# Designing a minibinder for an ESAT-6-like protein

The target is an ESAT-6-like protein from an unclassified Paenibacillus.

Target sequence: MATSSEVYDAANQLDRIAGRLQQEADAFNRKRGSIVSAVKDLGDMSVDNDWSKAYSSMRSLVSELNKAVQNARRYGDQLLSQEQAQRRQRA

Starting binder: MSARERRRRLLRLFRNELREIEDRMFGGVDDDDDDDDGDDVRRERRKAKSAFRKVIDRLERLAERA

All structures and binding effects described here are computed predictions, and none has been measured in an experiment.

## Charged contacts and the ends of helix 3

What happens when the starting binder takes M25Q, D40E, K54R and L62F together?

Prediction: The mutant scores below the start, which remains the current lead. It cannot be placed reliably on the target, so its contacts are unknown. In binder helix 1, glutamine makes a position facing target L21, E24 and M58 more polar. In helix 3, D40E and K54R preserve like charges at positions near target E64 and K53, while phenylalanine adds bulk where leucine meets target D44 and V47. Any of these could contribute.

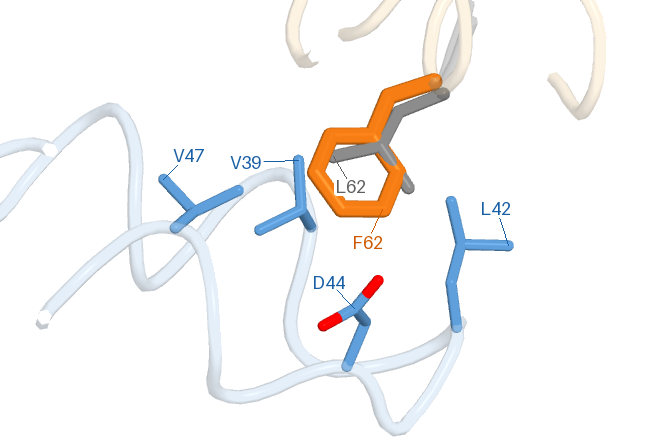
Binder L62F near target V39, L42, D44 and V47, with the old side chain gray, the new one orange and target residues blue. These views use one predicted model apiece and draw its polar contacts as dashes; the discussion ignores those that don't recur across predictions.

How does the binder fare with E17Q, D40K, E44K and A51D?

Prediction: The modelled interface improves greatly. Two acidic binder residues beside target E64 become lysines, plausibly turning repulsion into attraction. K40 rests against that glutamate, and K44 forms a salt bridge with it and a hydrogen bond to target S60. Binder D51 adds a hydrogen bond to target S57, while Q17 trades a salt bridge with target K31 for a hydrogen bond. The credit cannot be divided, and all four substitutions pass into the current lead.

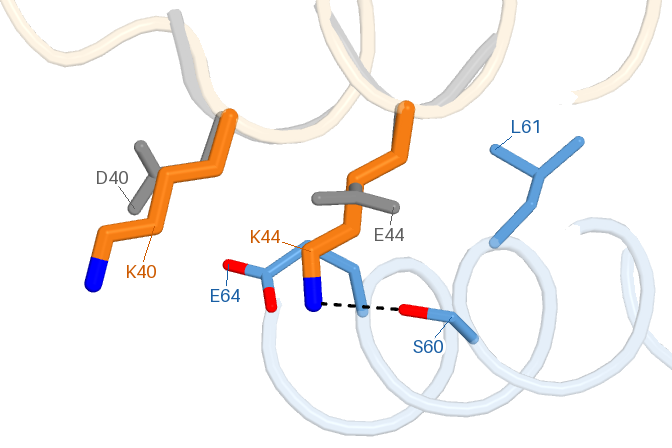
Binder E44K and D40K beside target S60, L61 and E64.

What do R24K, R58N, L59E and L62A do to this design?

Prediction: They are predicted to diminish binding sharply, and no dependable pose emerges. In the current lead, binder R24 and R58 pair with target E24 and D50, L59 lies against target I35, and L62 meets target D44. Putting a charge against the nonpolar isoleucine may be costly, though all four sites change at once.

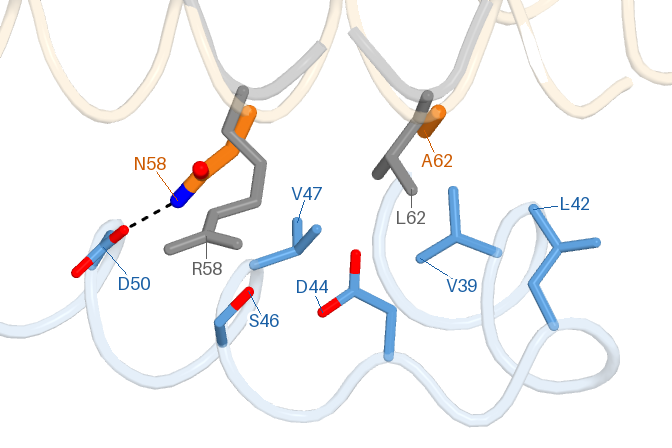
Binder R58N and L62A with target D44, S46, V47 and D50.

What about R58G alone?

Prediction: This mutant scores below the current lead. Arginine lies along target S46 and V47 and forms a salt bridge with target D50, whereas glycine only grazes the valine. Binder Q17 also loses its packing against target K31, which binder I21 now reaches. Removing the side chain probably costs useful contact, and glycine may also loosen helix 3.

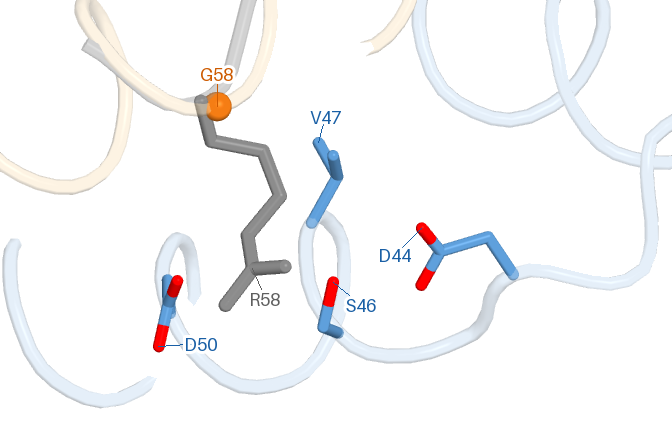
Binder R58G opposite target D44, S46, V47 and D50.

## Helix 1 and the middle of helix 3

How does L11P, in binder helix 1, affect the complex?

Prediction: The modelled interface deteriorates. Leucine sits against target V39, while proline makes only glancing contact with target L42. Proline lacks the backbone hydrogen that a helix uses for bonding, so local distortion is a reasonable explanation.

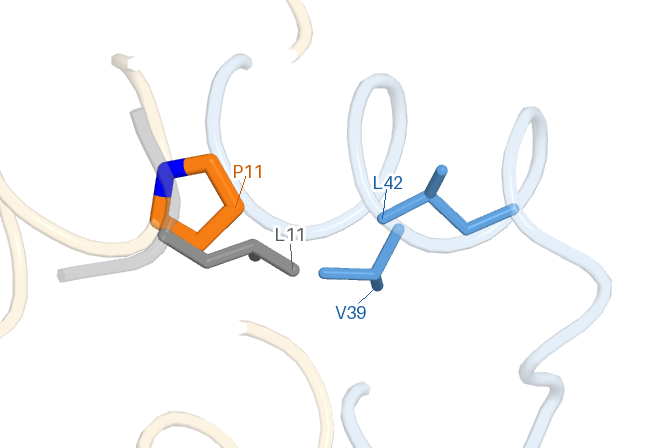
Binder L11P near target V39 and L42.

Where does a mutant carrying M25K, V41I and F52L land?

Prediction: It scores about level with the current lead and is not kept. Binder I41 still meets target E64 and L65, and L52 still meets target F28 and M58, so both nonpolar swaps preserve their partners. K25 keeps target L21 and E24 but loses M58 and brings a positive charge near target R20. New contacts elsewhere, including a hydrogen bond from binder R65 to the backbone of target L42, may compensate.

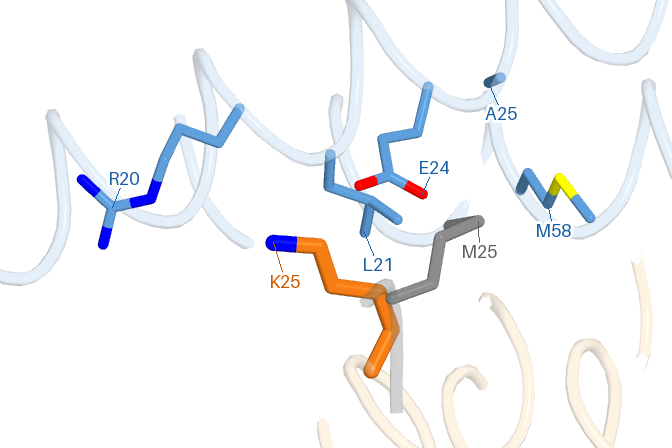
Binder M25K among target R20, L21, E24 and M58.

What follows from R24K, K40R, R45I and F52Y?

Prediction: The mutant scores far below the current lead. The shorter K24 hardly reaches target E24, and their salt bridge is gone. Binder R40 gains a salt bridge to target E64 as K44 loses its own, and I45 keeps contact with target L61. Y52 stays against target F28 and M58 but brings a hydroxyl into nonpolar surroundings. That hydroxyl and the lost pairing at position 24 are both plausible causes.

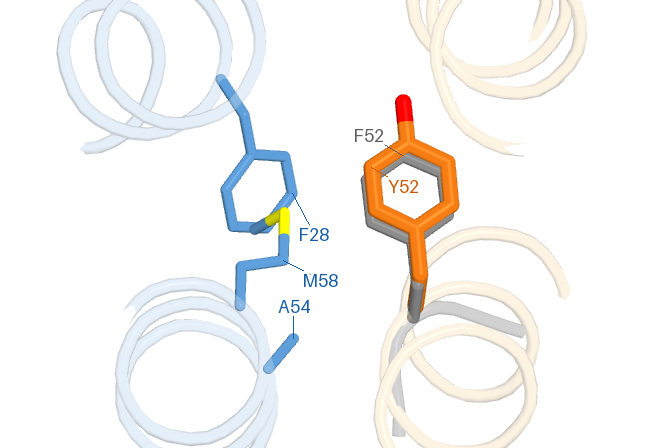
Binder F52Y beside target F28, A54 and M58.

And if R24K comes with K44I, K47R and A48R?

Prediction: The modelled interface deteriorates severely, leaving the binder's placement uncertain. Isoleucine cannot make K44's polar bonds to target S60 and E64. Binder A48 fits against target S57 and M58, where a long arginine might not find room, whereas K47 has little contact to lose. R24K again has company, so its own effect is unresolved.

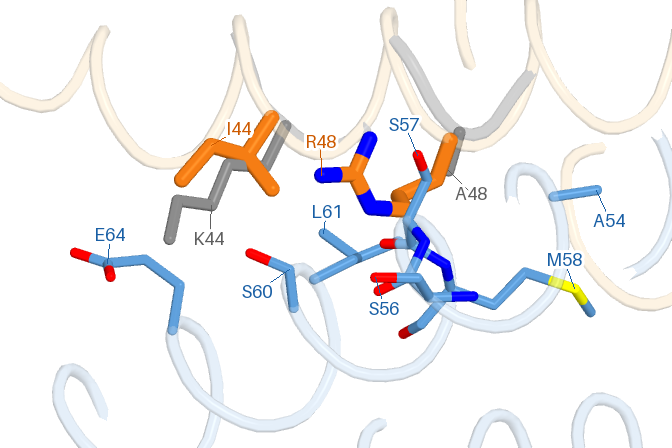
Binder K44I and A48R, overlaid on the current lead's pose, near target S57, M58, S60, L61 and E64.

What does D51Y do by itself?

Prediction: It is predicted to diminish binding greatly. Aspartate touches target A54 and S57 and hydrogen-bonds to the serine. Tyrosine leans instead on target K53 and A54, giving up that bond, and binder K44 loses its salt bridge to target E64. A bulky ring here seems to upset the neighbouring polar contacts along helix 3.

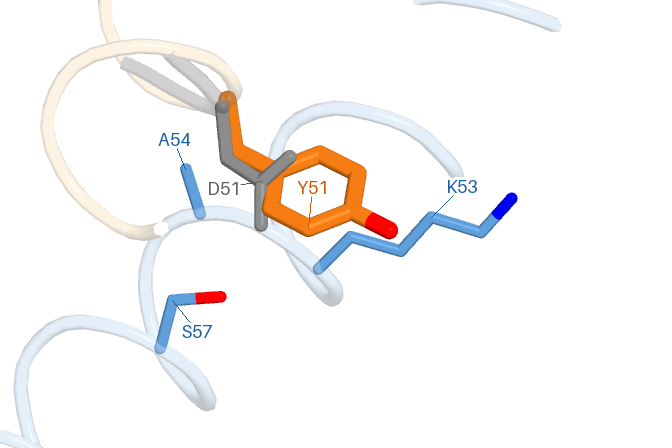
Binder D51Y facing target K53, A54 and S57.

## Around target F28, I35 and W51

How do F14M, L18W and V55F suit the target's nonpolar surface?

Prediction: The mutant scores far below the current lead and has no trustworthy pose. Before the change, binder F14 covers target S34 and I35, while L18 and V55 both meet target F28 and W51. Two larger rings aimed at the same aromatic pair may overcrowd it, since hydrophobic side chains must also fit in shape.

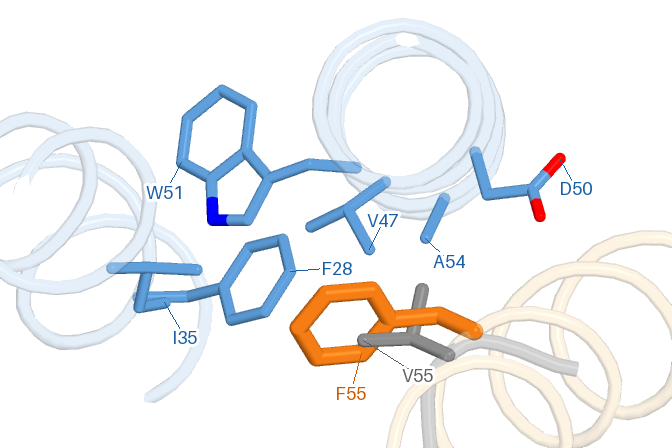
Binder V55F near target F28, D50 and W51.

What is the effect of R45L, A48G, D51N and L59R?

Prediction: Together they are predicted to diminish binding steeply. The pose is too uncertain to reveal new contacts. Arginine puts a charge where binder L59 meets target I35, and glycine removes the methyl group that A48 sets against target S57 and M58. Either could matter, as could the changes opposite target L61 and S57 at binder positions 45 and 51.

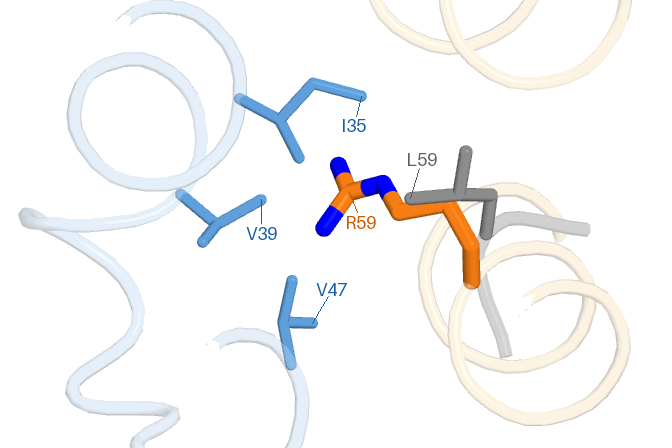
Binder L59R, superimposed on the current lead's pose, with target I35, V39 and V47.

What difference does a single hydroxyl make in F14Y?

Prediction: It is predicted to boost binding, and Y14 joins the current lead. Tyrosine retains the ring's contacts with target S34 and I35 and also reaches target K31. These partly polar neighbours probably suit a ring with a polar tip. Because the substitution comes alone, the gain can be assigned to it.

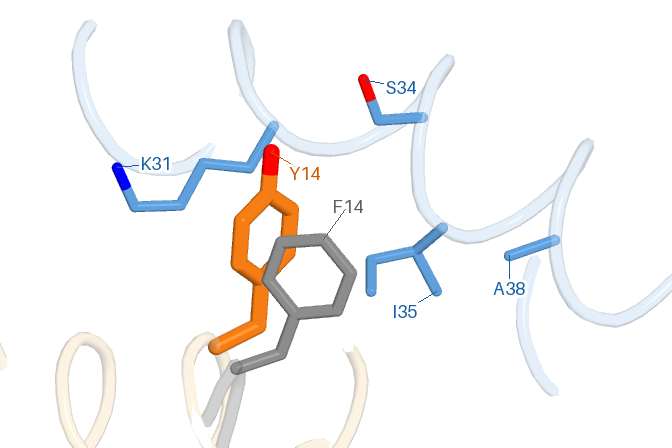
Binder F14Y alongside target K31, S34, I35 and A38.

## The rim near target V47 and D50

How do R7K, K44E and R58I compare with the current lead?

Prediction: The modelled interface holds about steady, and the substitutions are not retained. Salt bridges to target D41, E64 and D50 all disappear. Yet binder K7 still meets target L42, E44 still hydrogen-bonds to target S60, and I58 rests on target V47 and D50. Added packing, such as binder L18 against target I35, may offset the losses. These salt bridges appear dispensable in this combination.

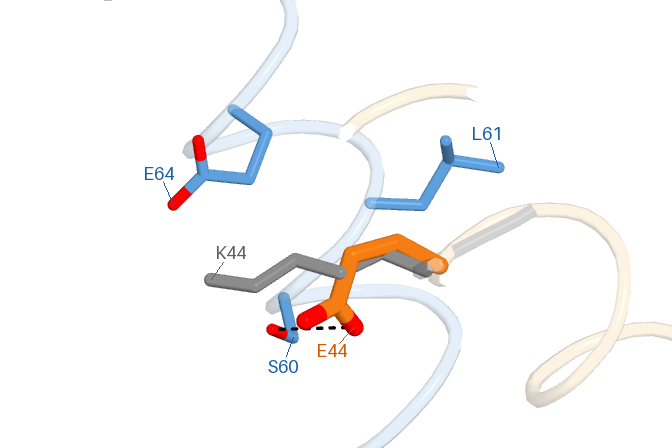
Binder K44E with target S60, L61 and E64.

What comes of L10Y, Q17R, K54V and R58Y?

Prediction: The mutant scores far below the current lead. Binder Y10 and Y58 gain hydrogen bonds to target S34 and S46, and V54 settles against target D50. However, R17 loses glutamine's hold on target K31, and binder L18 and I21 lose contact with target W51 and F28, respectively. The gains at the edge may come at the expense of central packing.

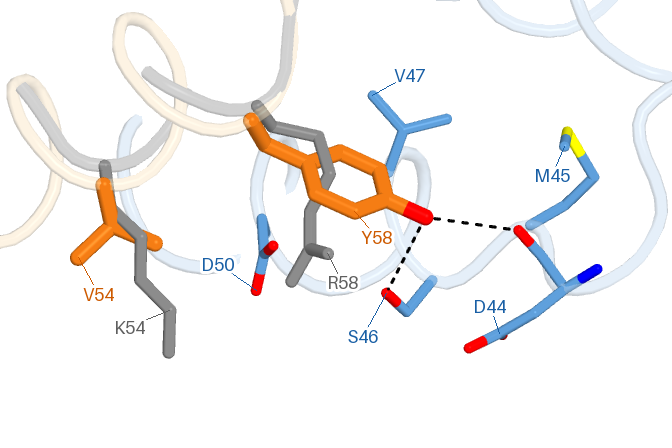
Binder R58Y and K54V near target S46, V47 and D50.

What if the substitutions are D37M, F52L and R58T?

Prediction: The modelled interface improves, and this mutant becomes the current lead. In binder helix 2, D37 has no consistent partner, whereas methionine reaches target L14. L52 preserves the contacts with target F28 and M58, and T58 keeps target V47 while giving up the salt bridge to D50. The new nonpolar contact is an appealing explanation, but M37 is not tested alone.

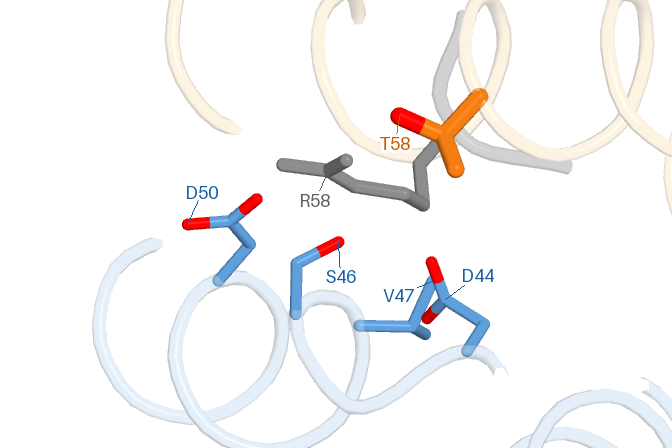
Binder R58T beside target D44, S46, V47 and D50.

## The central face of helix 3

What does the extra carbon of V55I do?

Prediction: Predicted binding is essentially unchanged, so valine stays. Isoleucine keeps target D50 and W51 and also reaches F28, while binder Y14 and L18 pick up target S34 and I35. The site seems to accept a small increase in size, though the contacts do not explain why it brings no gain.

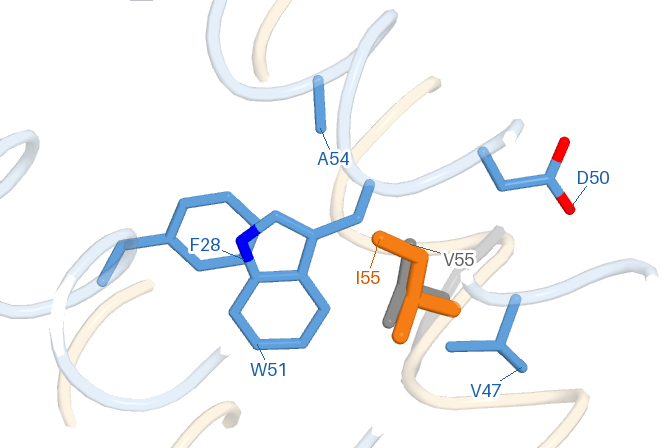
Binder V55I among target F28, D50 and W51.

And when V55I is combined with R7K and R45L?

Prediction: The mutant scores on a par with the current lead, which is retained. Binder K7 gains a salt bridge to target D41, and I55 again reaches target F28. L45 meets target L61 just as arginine does, suggesting that this contact relies on the side chain's carbon portion more than its charge.

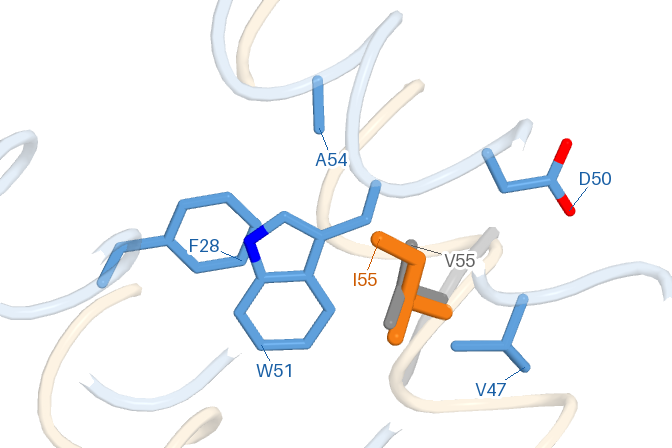
Binder V55I in the combined mutant, with target F28, V47, D50 and W51.

How does the design respond to Y14F, Q17E, K44E and L52F, each restoring a starting residue?

Prediction: The modelled interface deteriorates markedly. Binder F14 contacts target S34 and I35, F52 keeps target F28 and M58, and E17 forms a salt bridge with target K31. E44 loses the salt bridge to target E64 and puts a like charge beside it. Repulsion may contribute, but an earlier mutant tolerates K44E, so the explanation probably involves the combination, including loss of the favorable tyrosine.

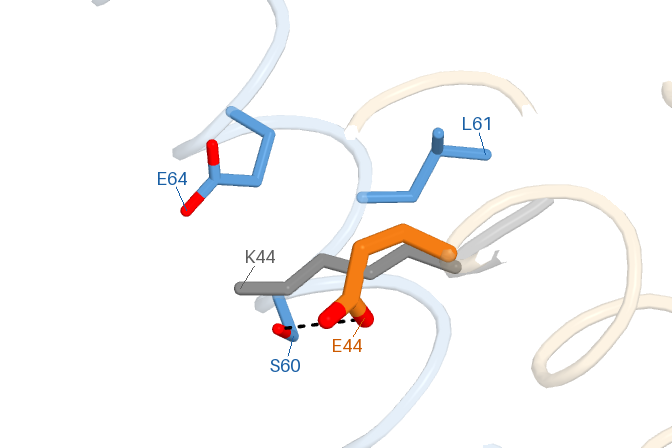
Binder K44E opposite target S60, L61 and E64.

What results from L18R, A48S, D51L and L52S?

Prediction: The mutant scores far below the current lead, with no reliable bound arrangement. Binder L18 and L52 ordinarily cover target F28, W51 and M58, a nonpolar patch that arginine and serine are likely to match poorly. D51L also removes the group that hydrogen-bonds to target S57, and A48S adds polarity beside target M58.

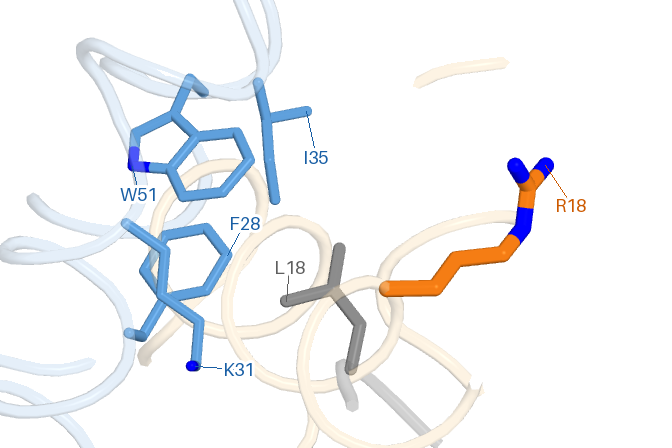
Binder L18R, placed on the current lead's pose, near target F28, K31, I35 and W51.

## The whole interface

The best design carries F14Y, E17Q, D37M, D40K, E44K, A51D, F52L and R58T. It scores far above the start, and its interface is predicted with confidence.

Final binder: MSARERRRRLLRLYRNQLREIEDRMFGGVDDDDDDDMGDKVRRKRRKAKSDLRKVIDTLERLAERA

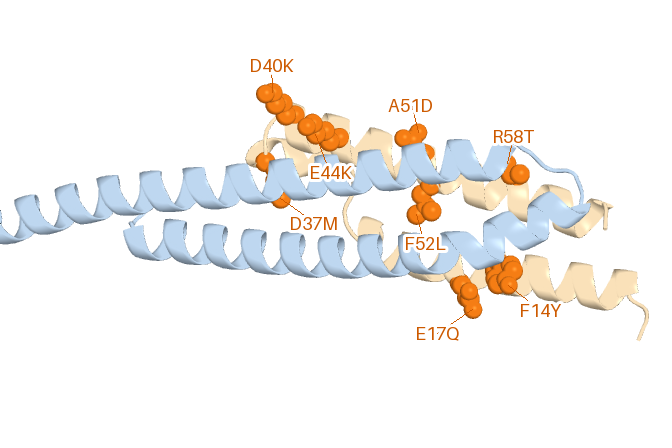
The final complex, with the target pale blue, the binder pale orange and side chains that differ from the start as orange spheres.

The predictions favor a nonpolar centre of moderately sized side chains. Binder L18, I21, M25, L52, V55 and L59 cover target L21, F28, I35, W51 and M58, with the small A48 alongside. Position 52 accepts leucine or phenylalanine, and position 55 valine or isoleucine. Tyrosine at 14 is the only gain shown in isolation, while methionine at 37 may usefully extend the surface to target L14.

Around that centre, they favor polar partners: binder Q17 for target K31, R24 for target E24, and D51 for target S57. Lysines at binder 40 and 44 complement target E64, although the salt bridge is not always needed. Position 58 can do without a charge, but seems to benefit from a side chain that reaches target V47.

The clearest substitutions to avoid, each predicted to diminish binding on its own, are L11P, D51Y and R58G. With less certainty, because they appear only in combinations, the predictions also disfavor charges at binder 18 or 59, large rings at 18 or 55, arginine at 48, hydroxyl-bearing side chains at 52 and lysine at 24.